# Reading a nanobody interface with a BLUF domain protein

The starting design is a 124-residue nanobody, set against a BLUF domain-containing protein from Methyloversatilis thermotolerans. All structures and binding effects here come from computer modelling, not measurement.

Target sequence: MIPYQLIYTSTLAPHISPSCVVDIMLASRQKNPERGLTGLLLFDGRHFCQYLEGTRTNVVVMCGLIETDPRHSNFTVLHEGPLLGERLFADWSMAYAPTDGSVFSSFAGLTGPAAVDHLKSLQAALEIEA

Starting nanobody: DVQLVESGGGLVQPGGSLRLSCAYSGSSFRIDIMDWYRQAPGKERELVAGIFRARLDGADSTNYADSVKGRFTISRDSAKNTVYLQMNSLKPEDTAVYYCNAFGARLGSITQYWGQGTQVTVSS

Computed backbone of the complex, before any changes:
């Protein structure tokens, strides 16, 4: 079966500390290897953008868990579908890049493969943390 | 507490049609994906068809094994909590026990549920 990909944006929920991203990254890095998930999480202190890739089952079910997580709101999928080609983040169970609001505004109006292409174009400039 | 019940199996002649149903219950857990698998005697269980609702547009996304493309159609009726497998142009090699399978999340983990299966026999 062809692997699956999904990219979404969301907003940190009111009264939730931005430090929750530490817990999100720890849990993701512990659990994603056994689920065959790789991806990238961007966070500017207020907005999330996450790209996920893996098996159809794992991406779809994990997306459902993420969507219902009360730590964020305004969950919006920009693109999902078969991953045609190689994984973008094969070496990371979940890469993390803290960023600023200009990165998130650069996703405005992007949907479909263009959102993934935009993420790829940003990758070289991102400060990915281990 | 998630229960899947298959029905609609039976004996049919080559070239015939059958419609399988999988009714699901257990509203305390979200089901994200519904699949049909089959297992013929002496063979491994294999994926036949799958369906889920894409979050991008709310449309059903489907996939099929190459051996059934163009002959089988998976569909969903969310109001009835039921998934269907319409099987047309049946062949003797479609003879198997057909299983409904569901994936969802339970307690933050990906969980799989199986039905008990329904027999399909294609024979003259």
């Amino acid at each position: 079966m062809i692997p699956y990909q999904l990219i979404y944006t969301s907003t940190l929920a009111p009264h939730i500390s931005p430090s929750c991203v530490v817990d999100i990254m720890l849990a993701s890095r512990q659990k994603n290897p056994e689920r065959g998930l790789t991806g990238l999480l961007l966070f500017d202190g207020r907005h999330f953008c996450q790209y996920l890739e893996g098996t159809r089952t794992n991406v779809v079910v994990m997306c459902g868990l993420i969507e219902t997580d009360p730590r964020h709101s305004n969950f919006t999928v920009l693109h999902e579908g078969p991953l045609l080609g190689e994984r973008l983040f094969a070496d990371w169970s979940m890469a993390y890049a803290p960023t600023d609001g200009s990165v998130f505004s650069s996703f405005a109006g992007l949907t479909g493969p263009a959102a993934v292409d935009h993420l790829k174009s940003l990758q070289a400039a991102l400060e990915i943390e281990a | 507490d998630v229960q899947l019940v298959e029905s609609g199996g039976g004996l049919v002649q080559p070239g015939g049609s059958l419609r399988l149903s999988c009714a699901y219950s257990g509203s305390s857990f979200r089901i994200d994906i519904m699949d049909w698998y089959r297992q013929a005697p002496g063979k491994e269980r294999e994926l036949v068809a799958g369906i889920f609702r894409a979050r991008l547009d709310g449309a059903d996304s489907t996939n099929y094994a190459d051996s059934v493309k163009g002959r089988f159609t998976i569909s969903r009726d969310s109001a009835k909590n039921t998934v269907y497998l319409q099987m047309n142009s049946l062949k003797p090699e479609d003879t198997a026990v057909y299983y409904c399978n569901a994936f969802g999340a339970r307690l933050g983990s990906i969980t799989q549920y199986w039905g008990q299966g329904t027999q399909v026999t294609v024979s003259s």

Residues are numbered sequentially along each chain, without an antibody scheme. The binder's CDR1 lies along a target helix, where D35 forms a salt bridge with target R56. CDR2 reaches toward the target's strands, with R55 pairing with target E67, and CDR3 lies near target R35 and L65. Each trial is compared with the parent, the best design so far.

## Trial 1: F52→R/F103→L

Binder F52 in CDR2 rests against target Y4, R56 and V60, and F103 in CDR3 against target T57. What happens when arginine and leucine replace these rings?

Prediction: The effect is strongly negative, and no reliable pose emerges. A positive charge beside target R56 is a plausible cause, though the replacements cannot be separated.

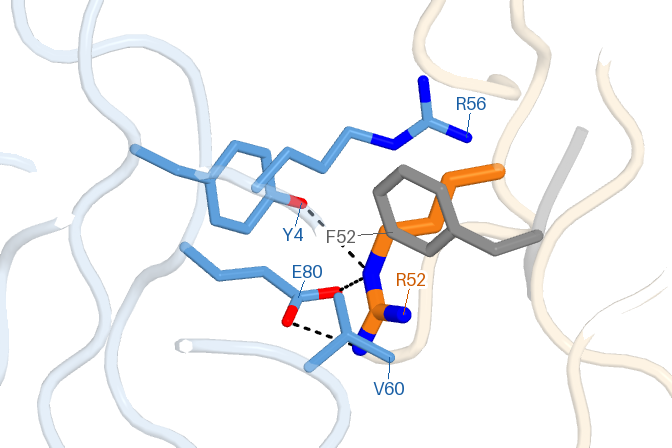
F52→R near target Y4, R56, V60 and E80, with the old side chain gray, the new one orange and target residues blue. The close-ups each come from a single predicted structure, whose polar contacts are dashed; some don't hold up in repeat predictions, and the text doesn't count them.

## Trial 2: D35→K/G104→P/A105→G

Binder D35 pairs with target R56, while in CDR3, G104 grazes target V61 and A105 touches L65. How does the design take lysine, proline and glycine here?

Prediction: It is a far poorer predicted binder, with no dependable pose. Lysine probably repels target R56, and the other replacements may reshape CDR3.

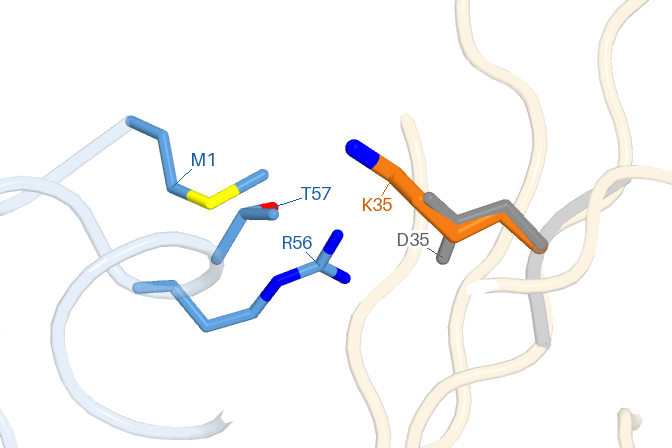
D35→K laid onto the parent's pose, near target M1, R56 and T57.

## Trial 3: F52→H/A54→N/L56→E

In CDR2, F52 meets target Y4, R56 and V60, A54 brushes E80, and L56 contacts V77 and E80. What do polar side chains do here?

Prediction: They are expected to help, and this design becomes the parent. H52 keeps the ring's contacts and adds hydrogen bonds to target Y4, R56 and E80. N54 and E56 bond to the backbone of target E80, and E56 also bonds to H79 and rests against L78. This strand edge seems to suit polar partners, although no replacement can take the credit alone.

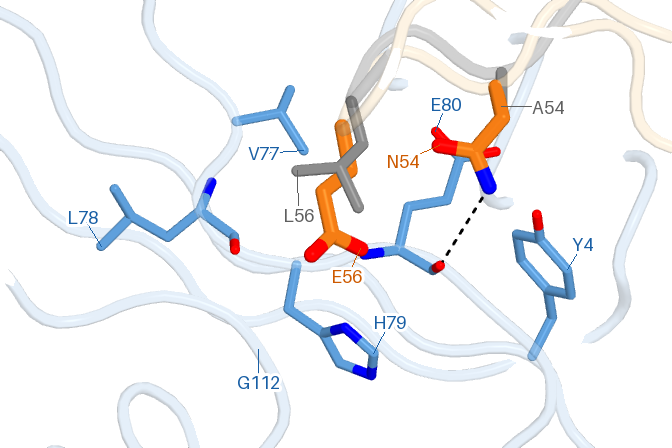
L56→E and A54→N beside target V77, L78, H79 and E80.

## Trial 4: D32→Y/I110→E

Binder D32 in CDR1 touches target V61, and I110 in CDR3 lies against target N58 and V61. What follows if the first becomes aromatic and the second acidic?

Prediction: The pair is predicted to improve binding, and both replacements enter the parent. Y32 covers target V61 and G64 and hydrogen-bonds to the G64 backbone, while E110 forms a salt bridge with target R35. Glycine probably leaves room on the helix for a ring, and the acid complements the arginine. Either or both could explain the gain.

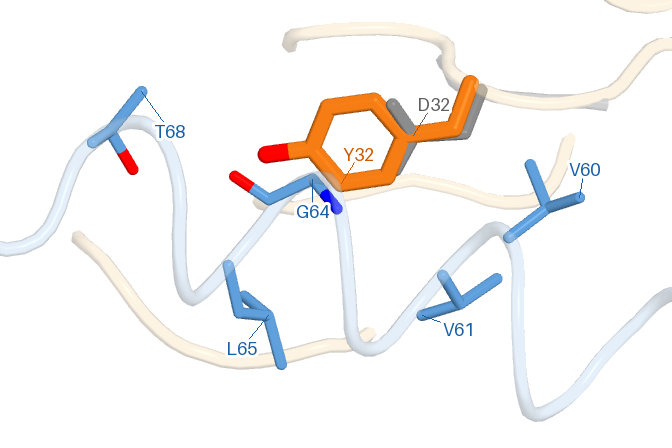
D32→Y near target V61, G64, L65 and T68.

## Trial 5: G50→E/E56→W

Binder G50 in CDR2 only skims target R56, and E56 bonds to target H79 and the E80 backbone. How do glutamate and tryptophan compare?

Prediction: The variant comes out far behind. E50 pairs with target R56, but binder D35 loses its own bridge there. W56 reaches target L78, T111 and G112 while giving up the bonds to H79 and E80. The new contacts apparently fail to repay the ones displaced.

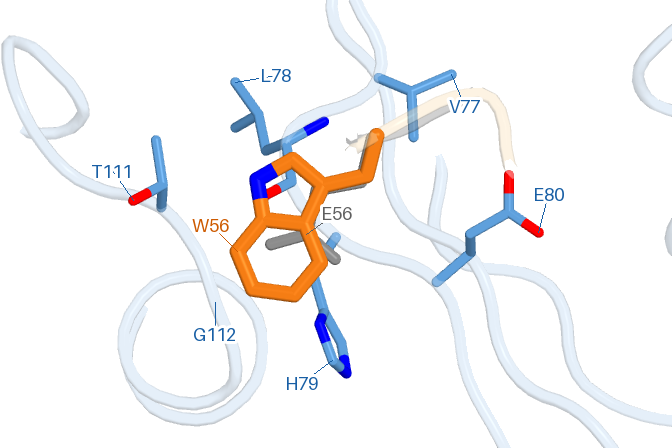
E56→W near target L78, H79, T111 and G112.

## Trial 6: Y32→I/E56→I/F103→V

Binder Y32 covers target V61 and G64, E56 bonds to H79 and E80, and F103 now touches T57 and V61. What if all become branched hydrocarbons?

Prediction: This is expected to hurt. I32 meets target V60 and G64, I56 meets V77 and H79, and V103 keeps only V61. The hydrogen bonds from binder positions 32 and 56 disappear, as does N54's, which may outweigh CDR3's new backbone bonds to target T68.

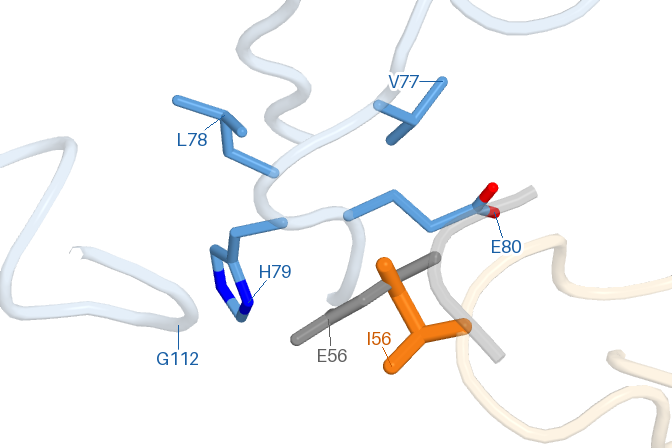
E56→I beside target V77, H79 and E80.

## Trial 7: D35→Q/R55→S/E110→D

Binder D35, R55 and E110 form salt bridges with target R56, E67 and R35, respectively. What comes of neutralizing the first two and shortening the last?

Prediction: The effect is sharply negative, and the model finds no trustworthy pose. Glutamine and serine cannot form salt bridges, and aspartate may fall short of its partner.

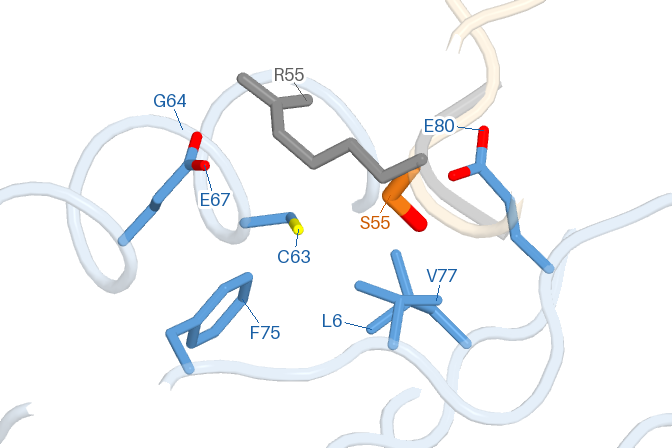
R55→S laid onto the parent's pose, near target C63, E67, V77 and E80.

## Trial 8: D35→Y/G50→R/R53→S

Binder D35 pairs with target R56, which G50 only brushes, and R53 in CDR2 grazes target E80. How does the interface respond to tyrosine, arginine and serine?

Prediction: Binding is predicted to be severely impaired, and the pose is uncertain. Target R56 loses its acidic partner and is offered another arginine, likely bringing both crowding and repulsion.

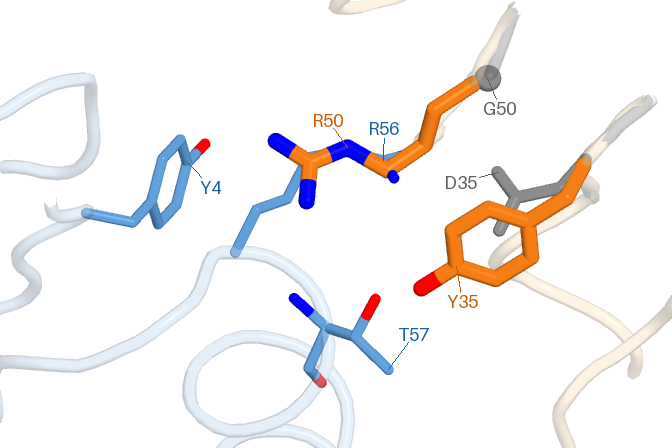
D35→Y and G50→R laid onto the parent's pose, near target Y4, R56 and T57.

## Trial 9: G50→W/E56→V/E110→T

Binder G50 sits near target R56, E56 bonds to H79 and E80, and E110 pairs with R35. What do uncharged replacements bring?

Prediction: They make a much poorer predicted binder. W50 leans on target R56, which loses its contact with binder framework residue N63. V56 touches target V77 and H79 without hydrogen bonding, and T110 holds R35 by a hydrogen bond in place of the salt bridge. Crowding and weaker polar pairing probably combine.

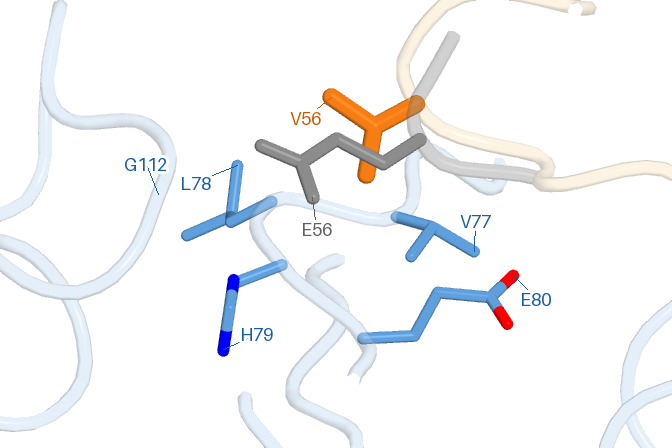
E56→V beside target V77, H79 and E80.

## Trial 10: I33→V/H52→F/F103→H

Binder I33 in CDR1 touches target R56, T57 and V60, H52 bonds to Y4, R56 and E80, and F103 meets T57 and V61. What do a shorter chain and swapped rings change?

Prediction: The variant comes out about level, and the parent stays. V33 retains only target V60, F52 fills the same site without hydrogen bonds, and H103 keeps the earlier ring's neighbors. Shape may matter more at binder position 52 than those bonds, unless the replacements offset one another.

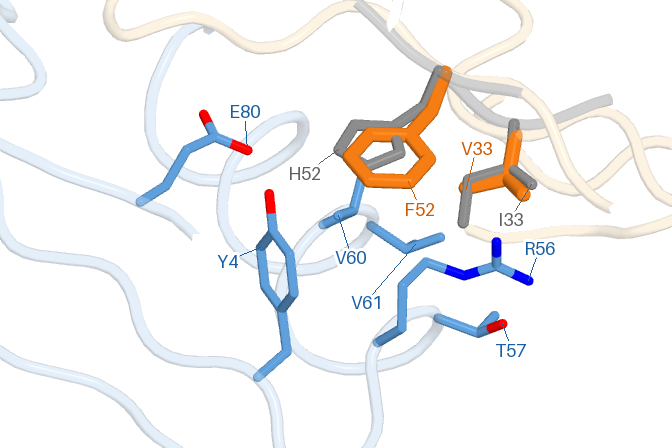
H52→F and I33→V near target Y4, R56, T57 and V60.

## Trial 11: Y32→K/R55→K/S109→R

Binder Y32 lies over target V61 and G64, R55 pairs with E67, and S109 in CDR3 skims L65. How does the design fare with lysine, lysine and arginine?

Prediction: The effect is negative. K55 preserves the arginine's contacts, and R109 remains peripheral. K32 gains a salt bridge to target E67 but gives up V61 and the G64 backbone bond, so losing the tyrosine is one plausible cost.

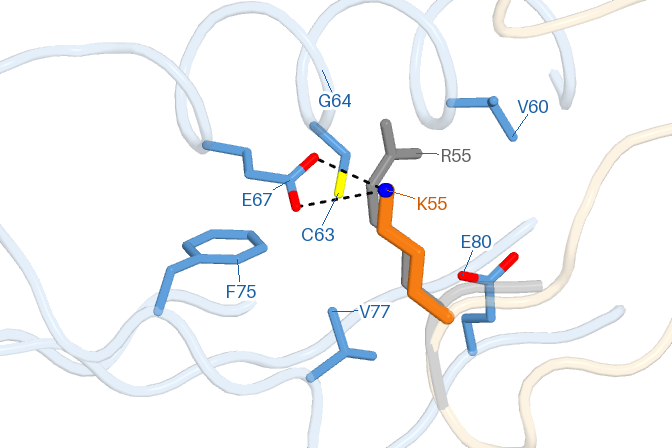
R55→K near target C63, E67, V77 and E80.

## Trial 12: D35→S/E110→S

Binder D35 and E110 pair with target R56 and R35, respectively. What happens with serine at both positions?

Prediction: The change is expected to hurt badly. Neither serine keeps a stable contact with the target, and the binder shifts position. The acids appear to anchor it, at least as a pair.

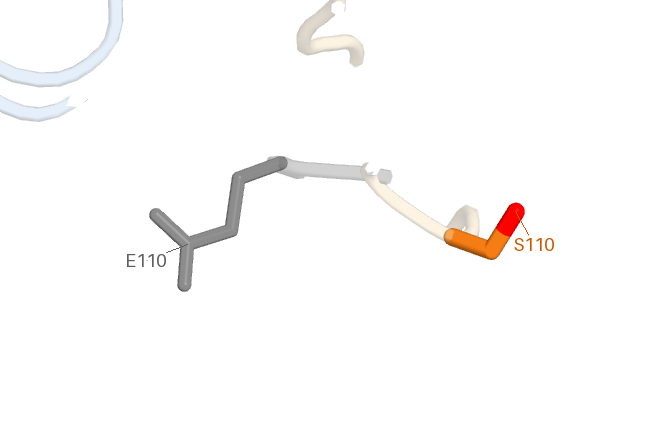
E110→S, with the parent laid onto the variant's pose and no target residue close enough to draw.

## Trial 13: R30→A/N54→T/G108→D

Binder R30 in CDR1 touches target T68, N54 bonds to the E80 backbone, and G108 in CDR3 grazes L65. What do alanine, threonine and aspartate do at these sites?

Prediction: The design falls far behind. A30 loses touch with the target, and D108 makes only glancing contact. T54 stays against target E80 without the hydrogen bond, and binder E56 loses its bond to H79. A looser hold on the strand may contribute, though these contacts hardly explain so large a drop.

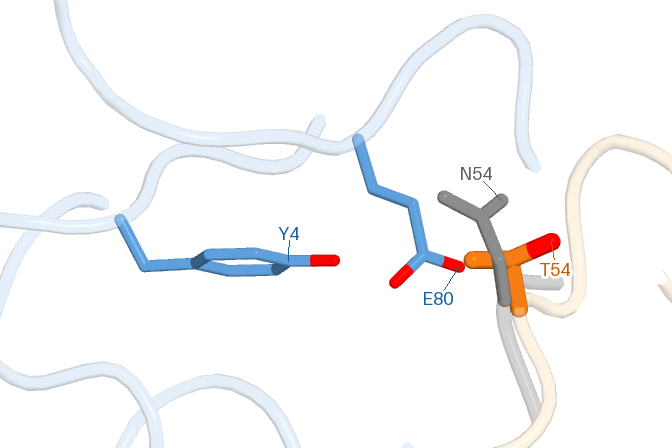
N54→T near target Y4 and E80.

## Trial 14: I33→F/G50→L/R55→E

Binder I33 and G50 sit by target R56, while R55 lies against C63 and V77 and pairs with E67. What results from enlarging the first two and reversing the charge of the last?

Prediction: The effect is heavily negative, with no credible pose. E55 would face the acidic target E67, and the larger side chains may crowd target R56.

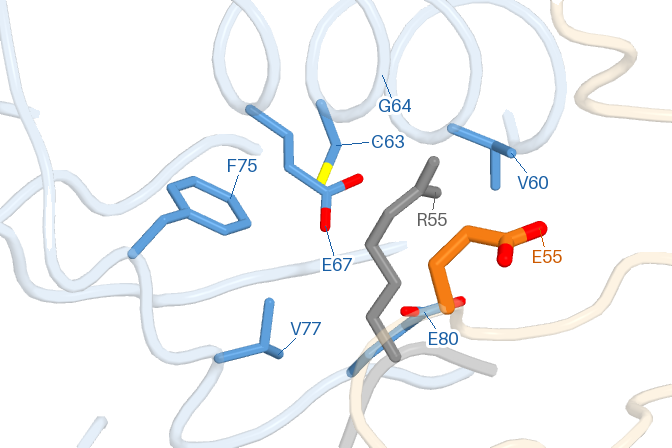
R55→E laid onto the parent's pose, near target C63, E67, V77 and E80.

## Trial 15: G50→A/H52→K/E110→Q

Binder G50 skims target R56, H52 nestles among Y4, R56 and V60, and E110 pairs with R35. How do alanine, lysine and glutamine perform?

Prediction: They are expected to impair binding greatly, and the model settles on no pose. Lysine may repel target R56, as suspected for arginine in trial 1, and glutamine forfeits a salt bridge. Alanine's own effect is unknown.

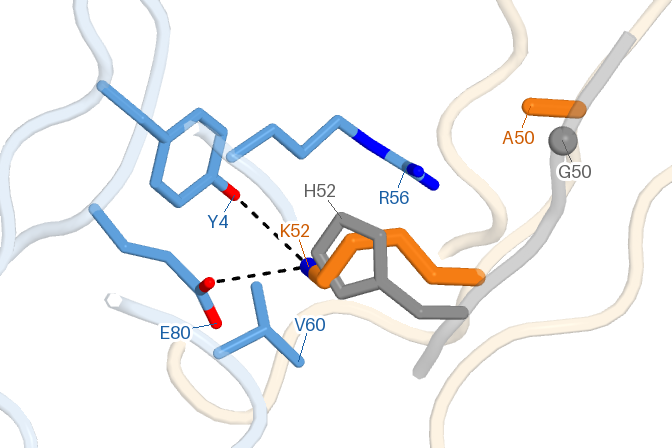
H52→K and G50→A near target Y4, R56, V60 and E80.

## Trial 16: H52→N/E56→R

Binder H52 bonds to target Y4, R56 and E80, and E56 to H79 and the E80 backbone. What changes with asparagine and arginine?

Prediction: This is a far poorer predicted binder. N52 keeps the hydrogen bonds but fits closely only against target V60. The binder's new R56 leaves the strand and just brushes target E67, while N54 lets go of E80. Hydrogen bonds at position 52 seem insufficient when the ring and the strand contacts are gone.

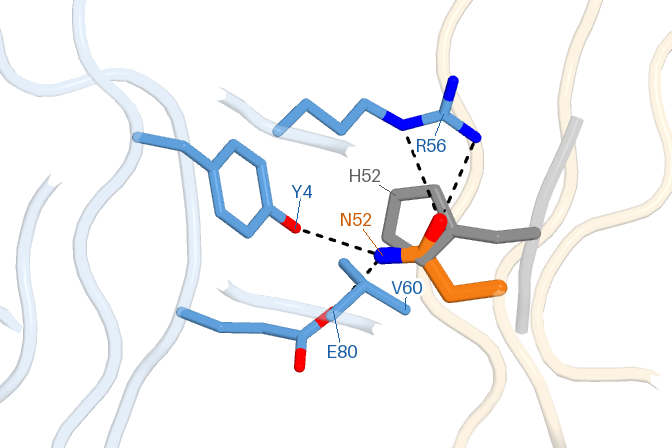
H52→N near target Y4, R56, V60 and E80.

## Trial 17: I33→N/I51→E/R55→T

Binder I33 touches target R56, T57 and V60, I51 in CDR2 grazes R56, and R55 pairs with E67. Where do asparagine, glutamate and threonine leave the design?

Prediction: It comes out far behind, without a convincing pose. Threonine cannot supply the charge for target E67, and replacing the isoleucines may weaken nonpolar contact or disturb the binder's own fold.

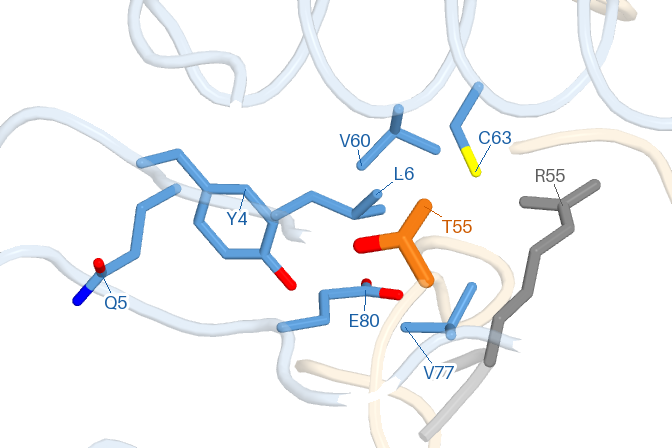
R55→T laid onto the parent's pose, near target V60, C63, V77 and E80.

## The best design and what the target wants

The best predicted binder is the design from trial 4, carrying D32→Y/F52→H/A54→N/L56→E/I110→E, and its interface is modelled with confidence.

Final nanobody: DVQLVESGGGLVQPGGSLRLSCAYSGSSFRIYIMDWYRQAPGKERELVAGIHRNREDGADSTNYADSVKGRFTISRDSAKNTVYLQMNSLKPEDTAVYYCNAFGARLGSETQYWGQGTQVTVSS

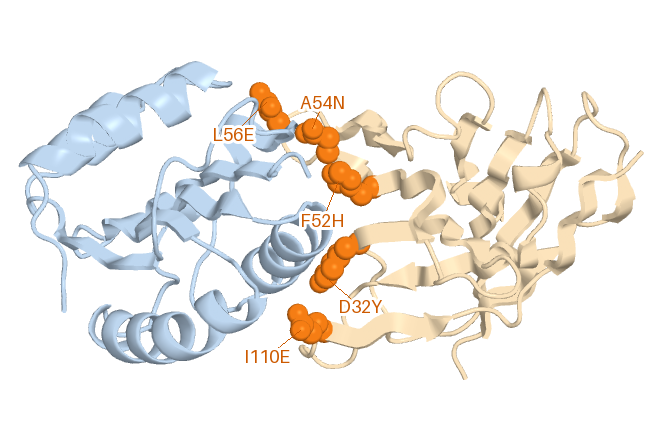
The whole final complex, with the target pale blue, the binder pale orange and side chains that differ from the start as orange spheres.

Because every trial combines replacements, each position's role is an inference. The predictions favor matched charges: binder D35 for target R56, E110 for target R35, and a long, positive side chain at 55 for target E67. Lysine reproduces the arginine's contacts there, though in a design that ranks lower.

They also favor a ring at binder position 52, histidine or phenylalanine, against target Y4, R56 and V60. Along the target helix, they favor tyrosine at 32 over V61 and G64, a modest branched side chain at 33 by V60, and a ring at 103 against T57 and V61. At the strand edge, they favor N54 and E56, which hydrogen-bond to target E80 and, for E56, H79.

The predictions argue against adding positive charge near target R56, removing the salt bridges, or trading the strand's hydrogen bonds for nonpolar bulk. Binder position 50 looks best left as glycine, since every design with a side chain there is a much poorer predicted binder.